Designing a minibinder against a TadE-like protein from Pseudonocardia

A binder for this site on the Pseudonocardia TadE-like protein faced two kinds of chemistry. A long helical surface offered aliphatic and aromatic side chains to be covered, while a neighboring patch of arginine and serine offered charges and hydrogen-bonding groups.

Target sequence: MTALERERGGAVSTQLALLWSGTLTLVLAGVQISLYAFASQMAMTAAEDGLRSGRYYGIESAAEAESTALRFLERSASRVLLEPRAEAVIQPDGSLDVTVSGSALTVLPLVDLAIARTARGAVERPAA

Starting binder sequence: MEAIIRAWRRYIRRIERLYREIKEESEREGRPSPATEALLANLRAALSILKAQVRAIEEQERNA

All structures were modeled, and the effects on binding are estimates that have not been tested by experiment. The binder's first helix ran from target W20 toward target R79, and its second returned along target F38, V31 and V27. Each trial made one or more swaps in the working design, the best binder up to that point.

1. Q53S shortened a glutamine in the binder's second helix that had rested against target T23. Compared with the starting design, it was predicted to enhance affinity. The serine met target W20 instead, as did binder A56, so the smaller side chain may have let the helix settle closer to the indole ring. Q53S was carried forward.

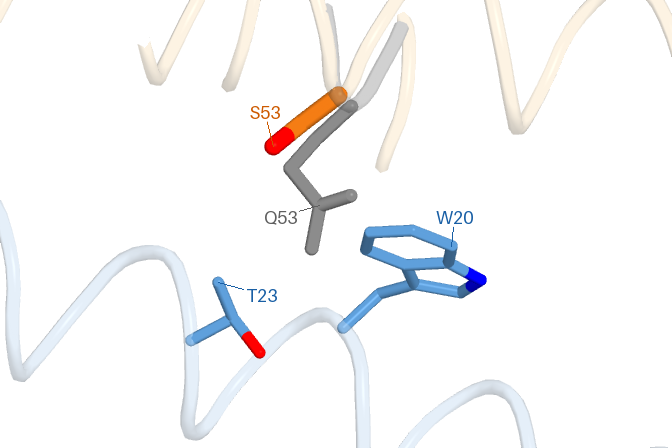
Q53S near target W20 and T23, with the old side chain gray, the new one orange and target residues blue. The close-ups each come from a single predicted structure, whose polar contacts are dashed; a bond that most other predictions lack is treated as absent in the text.

2. E61V replaced a glutamate late in the second helix that had no lasting contact with the target. In simulations of the complex, the variant bound about as favorably as the working design. Valine found no partner either, suggesting that this position lay outside the interface. The swap was not kept.

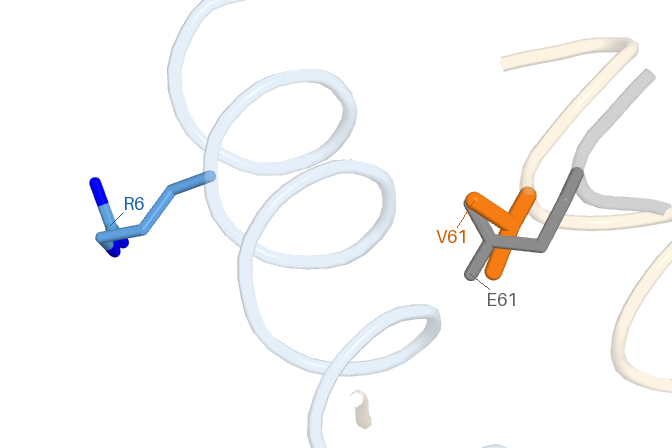
E61V, shown with target R6.

3. M1W/E29D/A64L changed the N-terminal methionine, which now lay on target L16 and A17, a first-helix glutamate against target R75, and the free C-terminal alanine. Together, these swaps gave a severely compromised predicted affinity. Tryptophan met target L16 and W20, aspartate only grazed target R75 and S76, and leucine stayed unengaged. Either terminal bulk or the shorter acid could have been responsible, and the set was dropped.

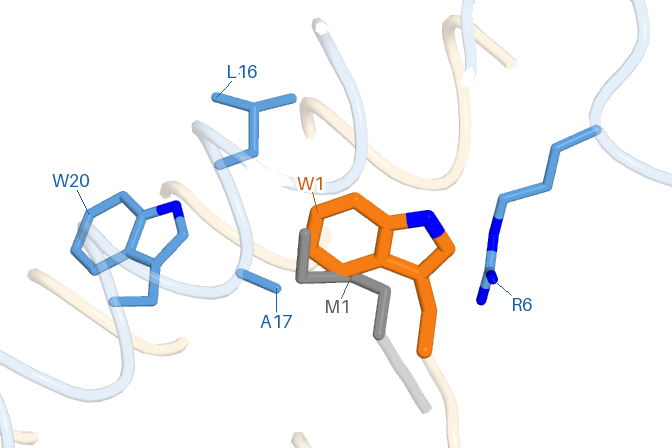
M1W with target L16, A17 and W20.

4. M1Y changed only the methionine lying on target L16 and A17. Compared with the working design, it was predicted to reduce affinity greatly. Tyrosine merely brushed target S13, although binder I49 gained contact with target V27. The ring may have fitted poorly where the flexible methionine had sat, but the contacts alone did not explain so large a loss. Methionine stayed.

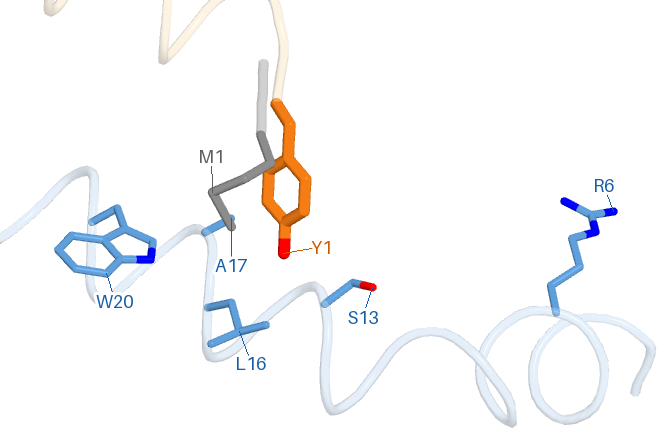
M1Y with target S13, L16, A17 and W20.

5. E29I/L39I/E61Q altered the glutamate beside target R75, a second-helix leucine nestled among target S34, L35 and F38, and the unengaged binder E61. In simulations, this variant bound far less favorably than the working design and was discarded. Binder I29 touched target R75 and S76, binder I39 kept the leucine's partners, and the glutamine remained free. The contacts offered no clear cause, though beta-branched isoleucines may have suited these helices poorly.

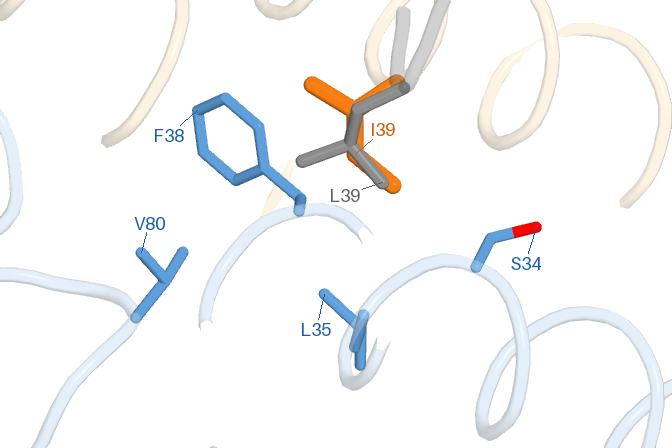
L39I with target S34, L35 and F38.

6. E2K/T36G/N42R replaced a glutamate with no steady partner, a threonine that skimmed target F38, and a second-helix asparagine hydrogen-bonded to target S34. Introduced into the binder, they left computed affinity roughly conserved. Lysine stayed free, glycine still skimmed target F38, and arginine touched target S34 without the hydrogen bond. New contacts from binder E25 to the backbone of target S78, and from binder L43 to target V31, may have compensated. The working design was unchanged.

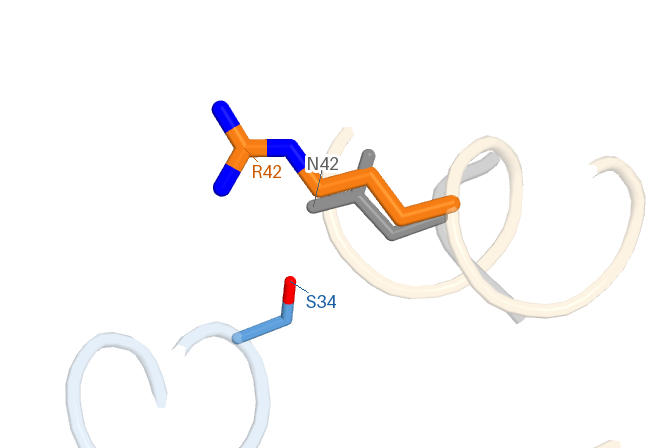
N42R with target S34.

7. Y11E/E21Q/L50K changed a first-helix tyrosine on target L24 and L28, a glutamate salt-bridged to target R79, and a second-helix leucine on target V27. The combination was predicted to reduce affinity sharply and was rejected. The binder could no longer be placed reliably. Putting charges against a nonpolar surface and neutralizing a salt-bridge partner were both plausible costs, which this trial could not separate.

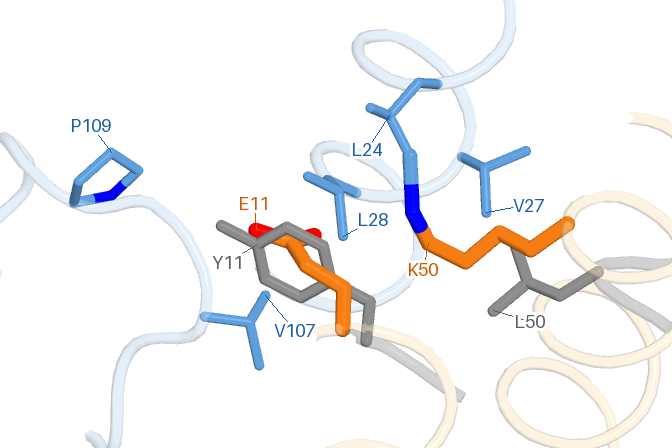
Y11E and L50K with target L24, V27 and L28.

8. E21H/E29D/S53I replaced the binder residues that contacted target R79, R75 and W20, respectively. In simulations, the variant bound much less favorably than the working design. No dependable arrangement of the complex emerged, so weaker pairing with the target arginines and crowding at target W20 remained conjectures. None of the swaps was retained.

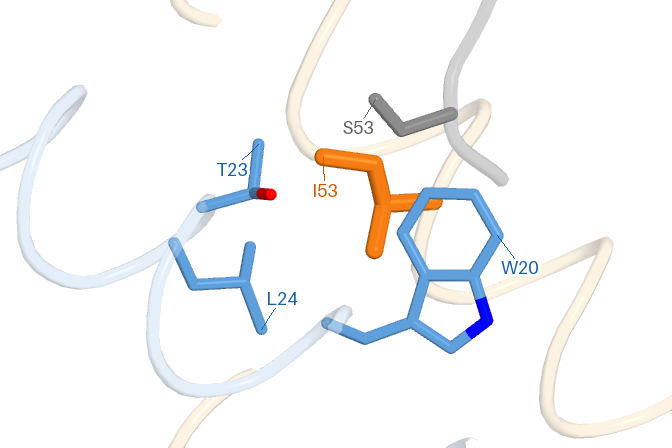
S53I with target W20, T23 and L24.

9. I4L/E29T/A38Q changed a first-helix isoleucine on target A17, the glutamate against target R75, and a second-helix alanine with no regular contact. These swaps gave an improved predicted affinity. Leucine reached target W20 and S21, threonine kept only a faint touch on target R75, and glutamine had no partner. Better packing around the target tryptophan was a reasonable explanation, although no swap was tested alone. All three entered the working design.

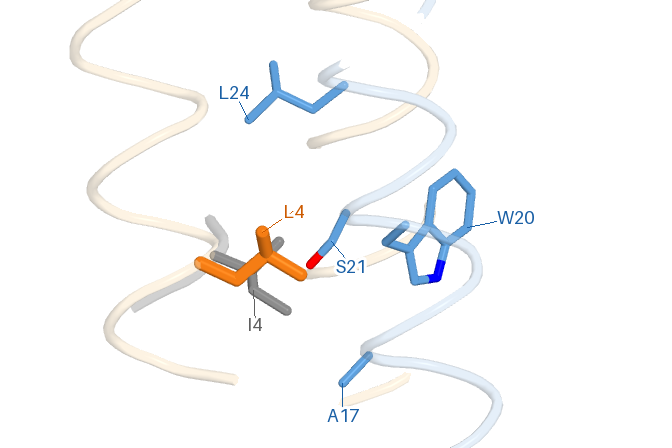
I4L with target A17, W20 and S21.

10. I15L/E25Q/T29E altered the first helix, where the isoleucine grazed target L28 and V31, the glutamate hydrogen-bonded to target S78, and the threonine grazed target R75. The set was predicted to preserve affinity, approximately. Leucine settled on target V31, glutamine hydrogen-bonded to target S78 and the R75 backbone, and the restored glutamate hydrogen-bonded to target S76. The added polar bonds perhaps only repaid the cost of displacing water. The set was not adopted.

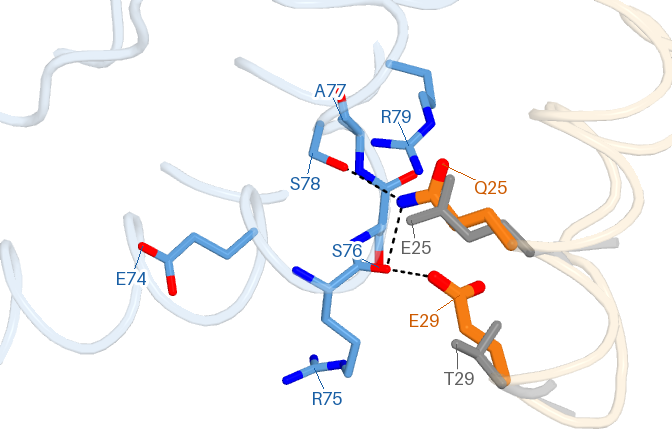
E25Q and T29E with target R75, S76 and S78.

11. E25Q alone removed the charge from the binder's hydrogen-bond partner for target S78. The modeled variant bound about as favorably as the working design. Glutamine kept that bond and added one to the backbone of target R75, while binder E21 lost its packing against target R79. Hydrogen bonding here apparently did not require a charge. Glutamate stayed.

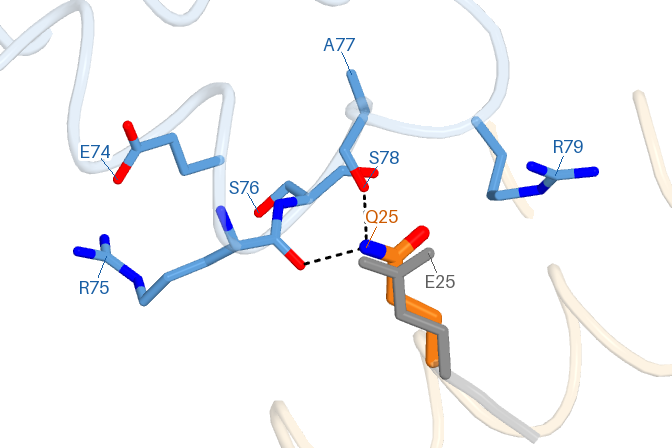
E25Q with target R75, S78 and R79.

12. M1R/T36I/L39H replaced the methionine on target L16 and A17, the threonine at the edge of target F38, and the leucine among target S34, L35 and F38. Computed affinity was heavily compromised, and the swaps were set aside. The model yielded no trustworthy binding geometry. A polar histidine in the leucine's largely nonpolar niche was one possible cause, but the other swaps could not be excluded.

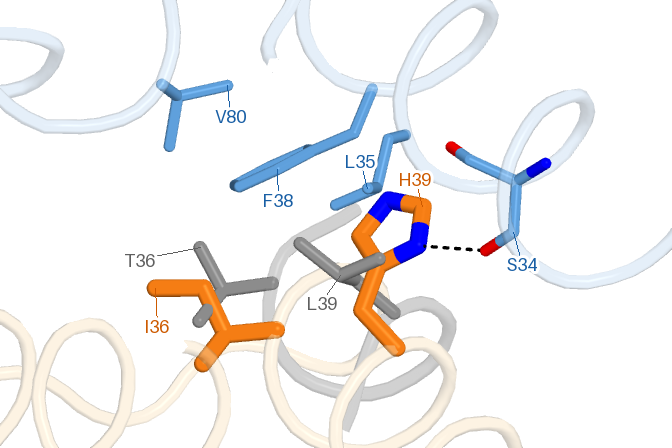
L39H and T36I with target S34, L35 and F38.

13. I22Y enlarged a first-helix residue that leaned on target V80. Compared with the working design, it was predicted to reduce affinity. Tyrosine retained that contact, reached target F38 and hydrogen-bonded to the backbone of target S76. However, binder E25 lost its bond to target S78, and binder M1 left target L16, suggesting that the ring shifted the binder. Isoleucine was retained.

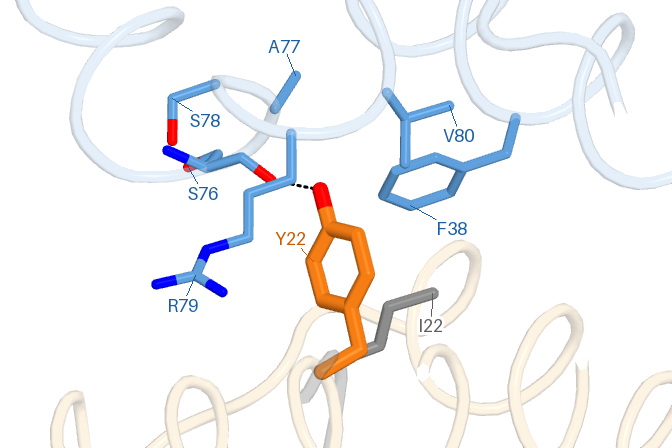
I22Y with target F38, S76, S78 and V80.

14. Y11I replaced the first-helix tyrosine spanning target L24 and L28. In simulations, the variant bound far less favorably than the working design. Isoleucine reached only target L28, while binder L4 lost target W20 and binder W8 lost target T23. Hydrophobicity alone seemed insufficient, and the ring's reach probably supported the neighboring packing. Tyrosine stayed.

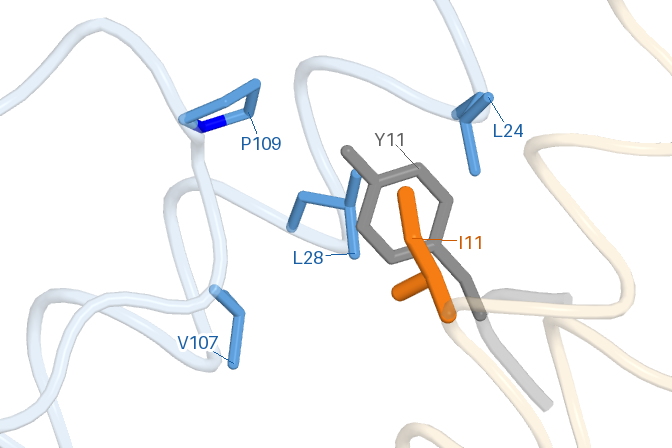
Y11I with target L24, L28 and V107.

15. W8Y exchanged a first-helix tryptophan lying across target W20, T23 and L24 for tyrosine. Introduced into the binder, it improved the predicted affinity. Tyrosine packed against target W20 and L24 and hydrogen-bonded to their backbone, and binder I49 gained contact with target V27. The smaller ring and its hydroxyl likely combined a closer fit with polar anchoring. W8Y was carried forward.

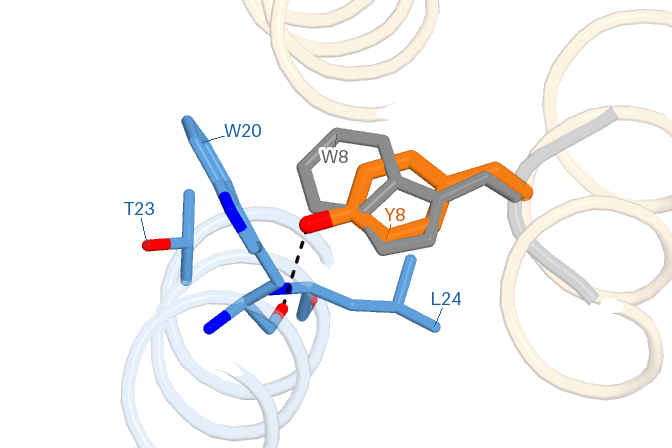
W8Y with target W20, T23 and L24.

16. M1H replaced the terminal methionine on target L16 and A17. It was predicted to leave affinity about level with the working design, and was not kept. Histidine only brushed target S13, as tyrosine had in trial 4, so contacts did not explain their different outcomes. The smaller ring or the intervening swaps may have mattered.

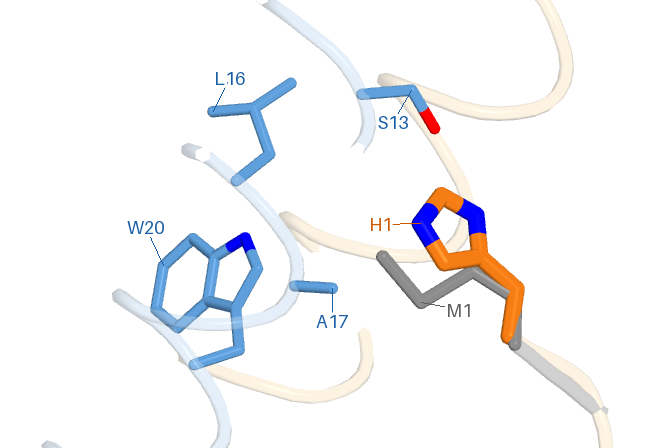
M1H with target S13, L16 and A17.

17. L50I moved the branch point of a second-helix side chain resting on target V27. In simulations, the variant bound about as favorably as the working design. Isoleucine kept that contact and also reached target L24, suggesting room for either aliphatic shape. Leucine was retained.

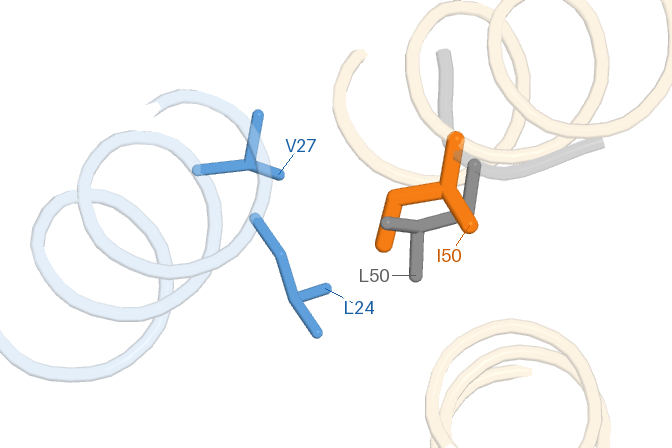
L50I with target L24 and V27.

The best design overall came from trial 15 and carried I4L/W8Y/E29T/A38Q/Q53S. It was predicted to bind far better than the starting binder, and its interface was modeled with confidence.

Final binder sequence: MEALIRAYRRYIRRIERLYREIKEESERTGRPSPATEQLLANLRAALSILKASVRAIEEQERNA

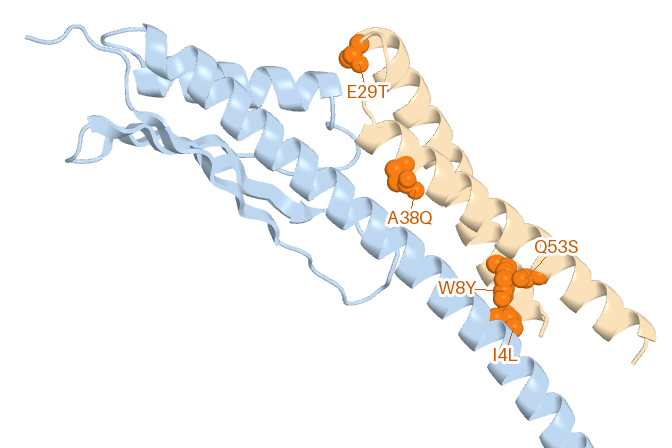
The final complex, with the target pale blue, the binder pale orange and side chains that differ from the start as orange spheres.

The predictions favored a binder that surrounded target W20 with well-fitted side chains, here binder L4, Y8, S53, A56, I57 and Q60. Single swaps supported a small residue at binder position 53 and tyrosine at positions 8 and 11, with binder Y11 covering target L24 and L28 and hydrogen-bonding to the backbone of target V107. Aliphatic binder residues L18, I22, L39, L43, I49 and L50 covered much of the remaining nonpolar surface.

At the polar edges, the favored design paired binder E21 with target R79, binder R14 with the backbone of target T106, and binder N42 with target S34, though none was tested alone. Either glutamate or glutamine at binder position 25 served target S78. The predictions argued against tyrosine at binder positions 1 and 22 and isoleucine at 11. Less certainly, because those swaps came in groups, they disfavored charges facing the nonpolar helix and replacement of binder E21 or L39. Extra contacts alone did not ensure better predicted binding, especially when existing ones were lost.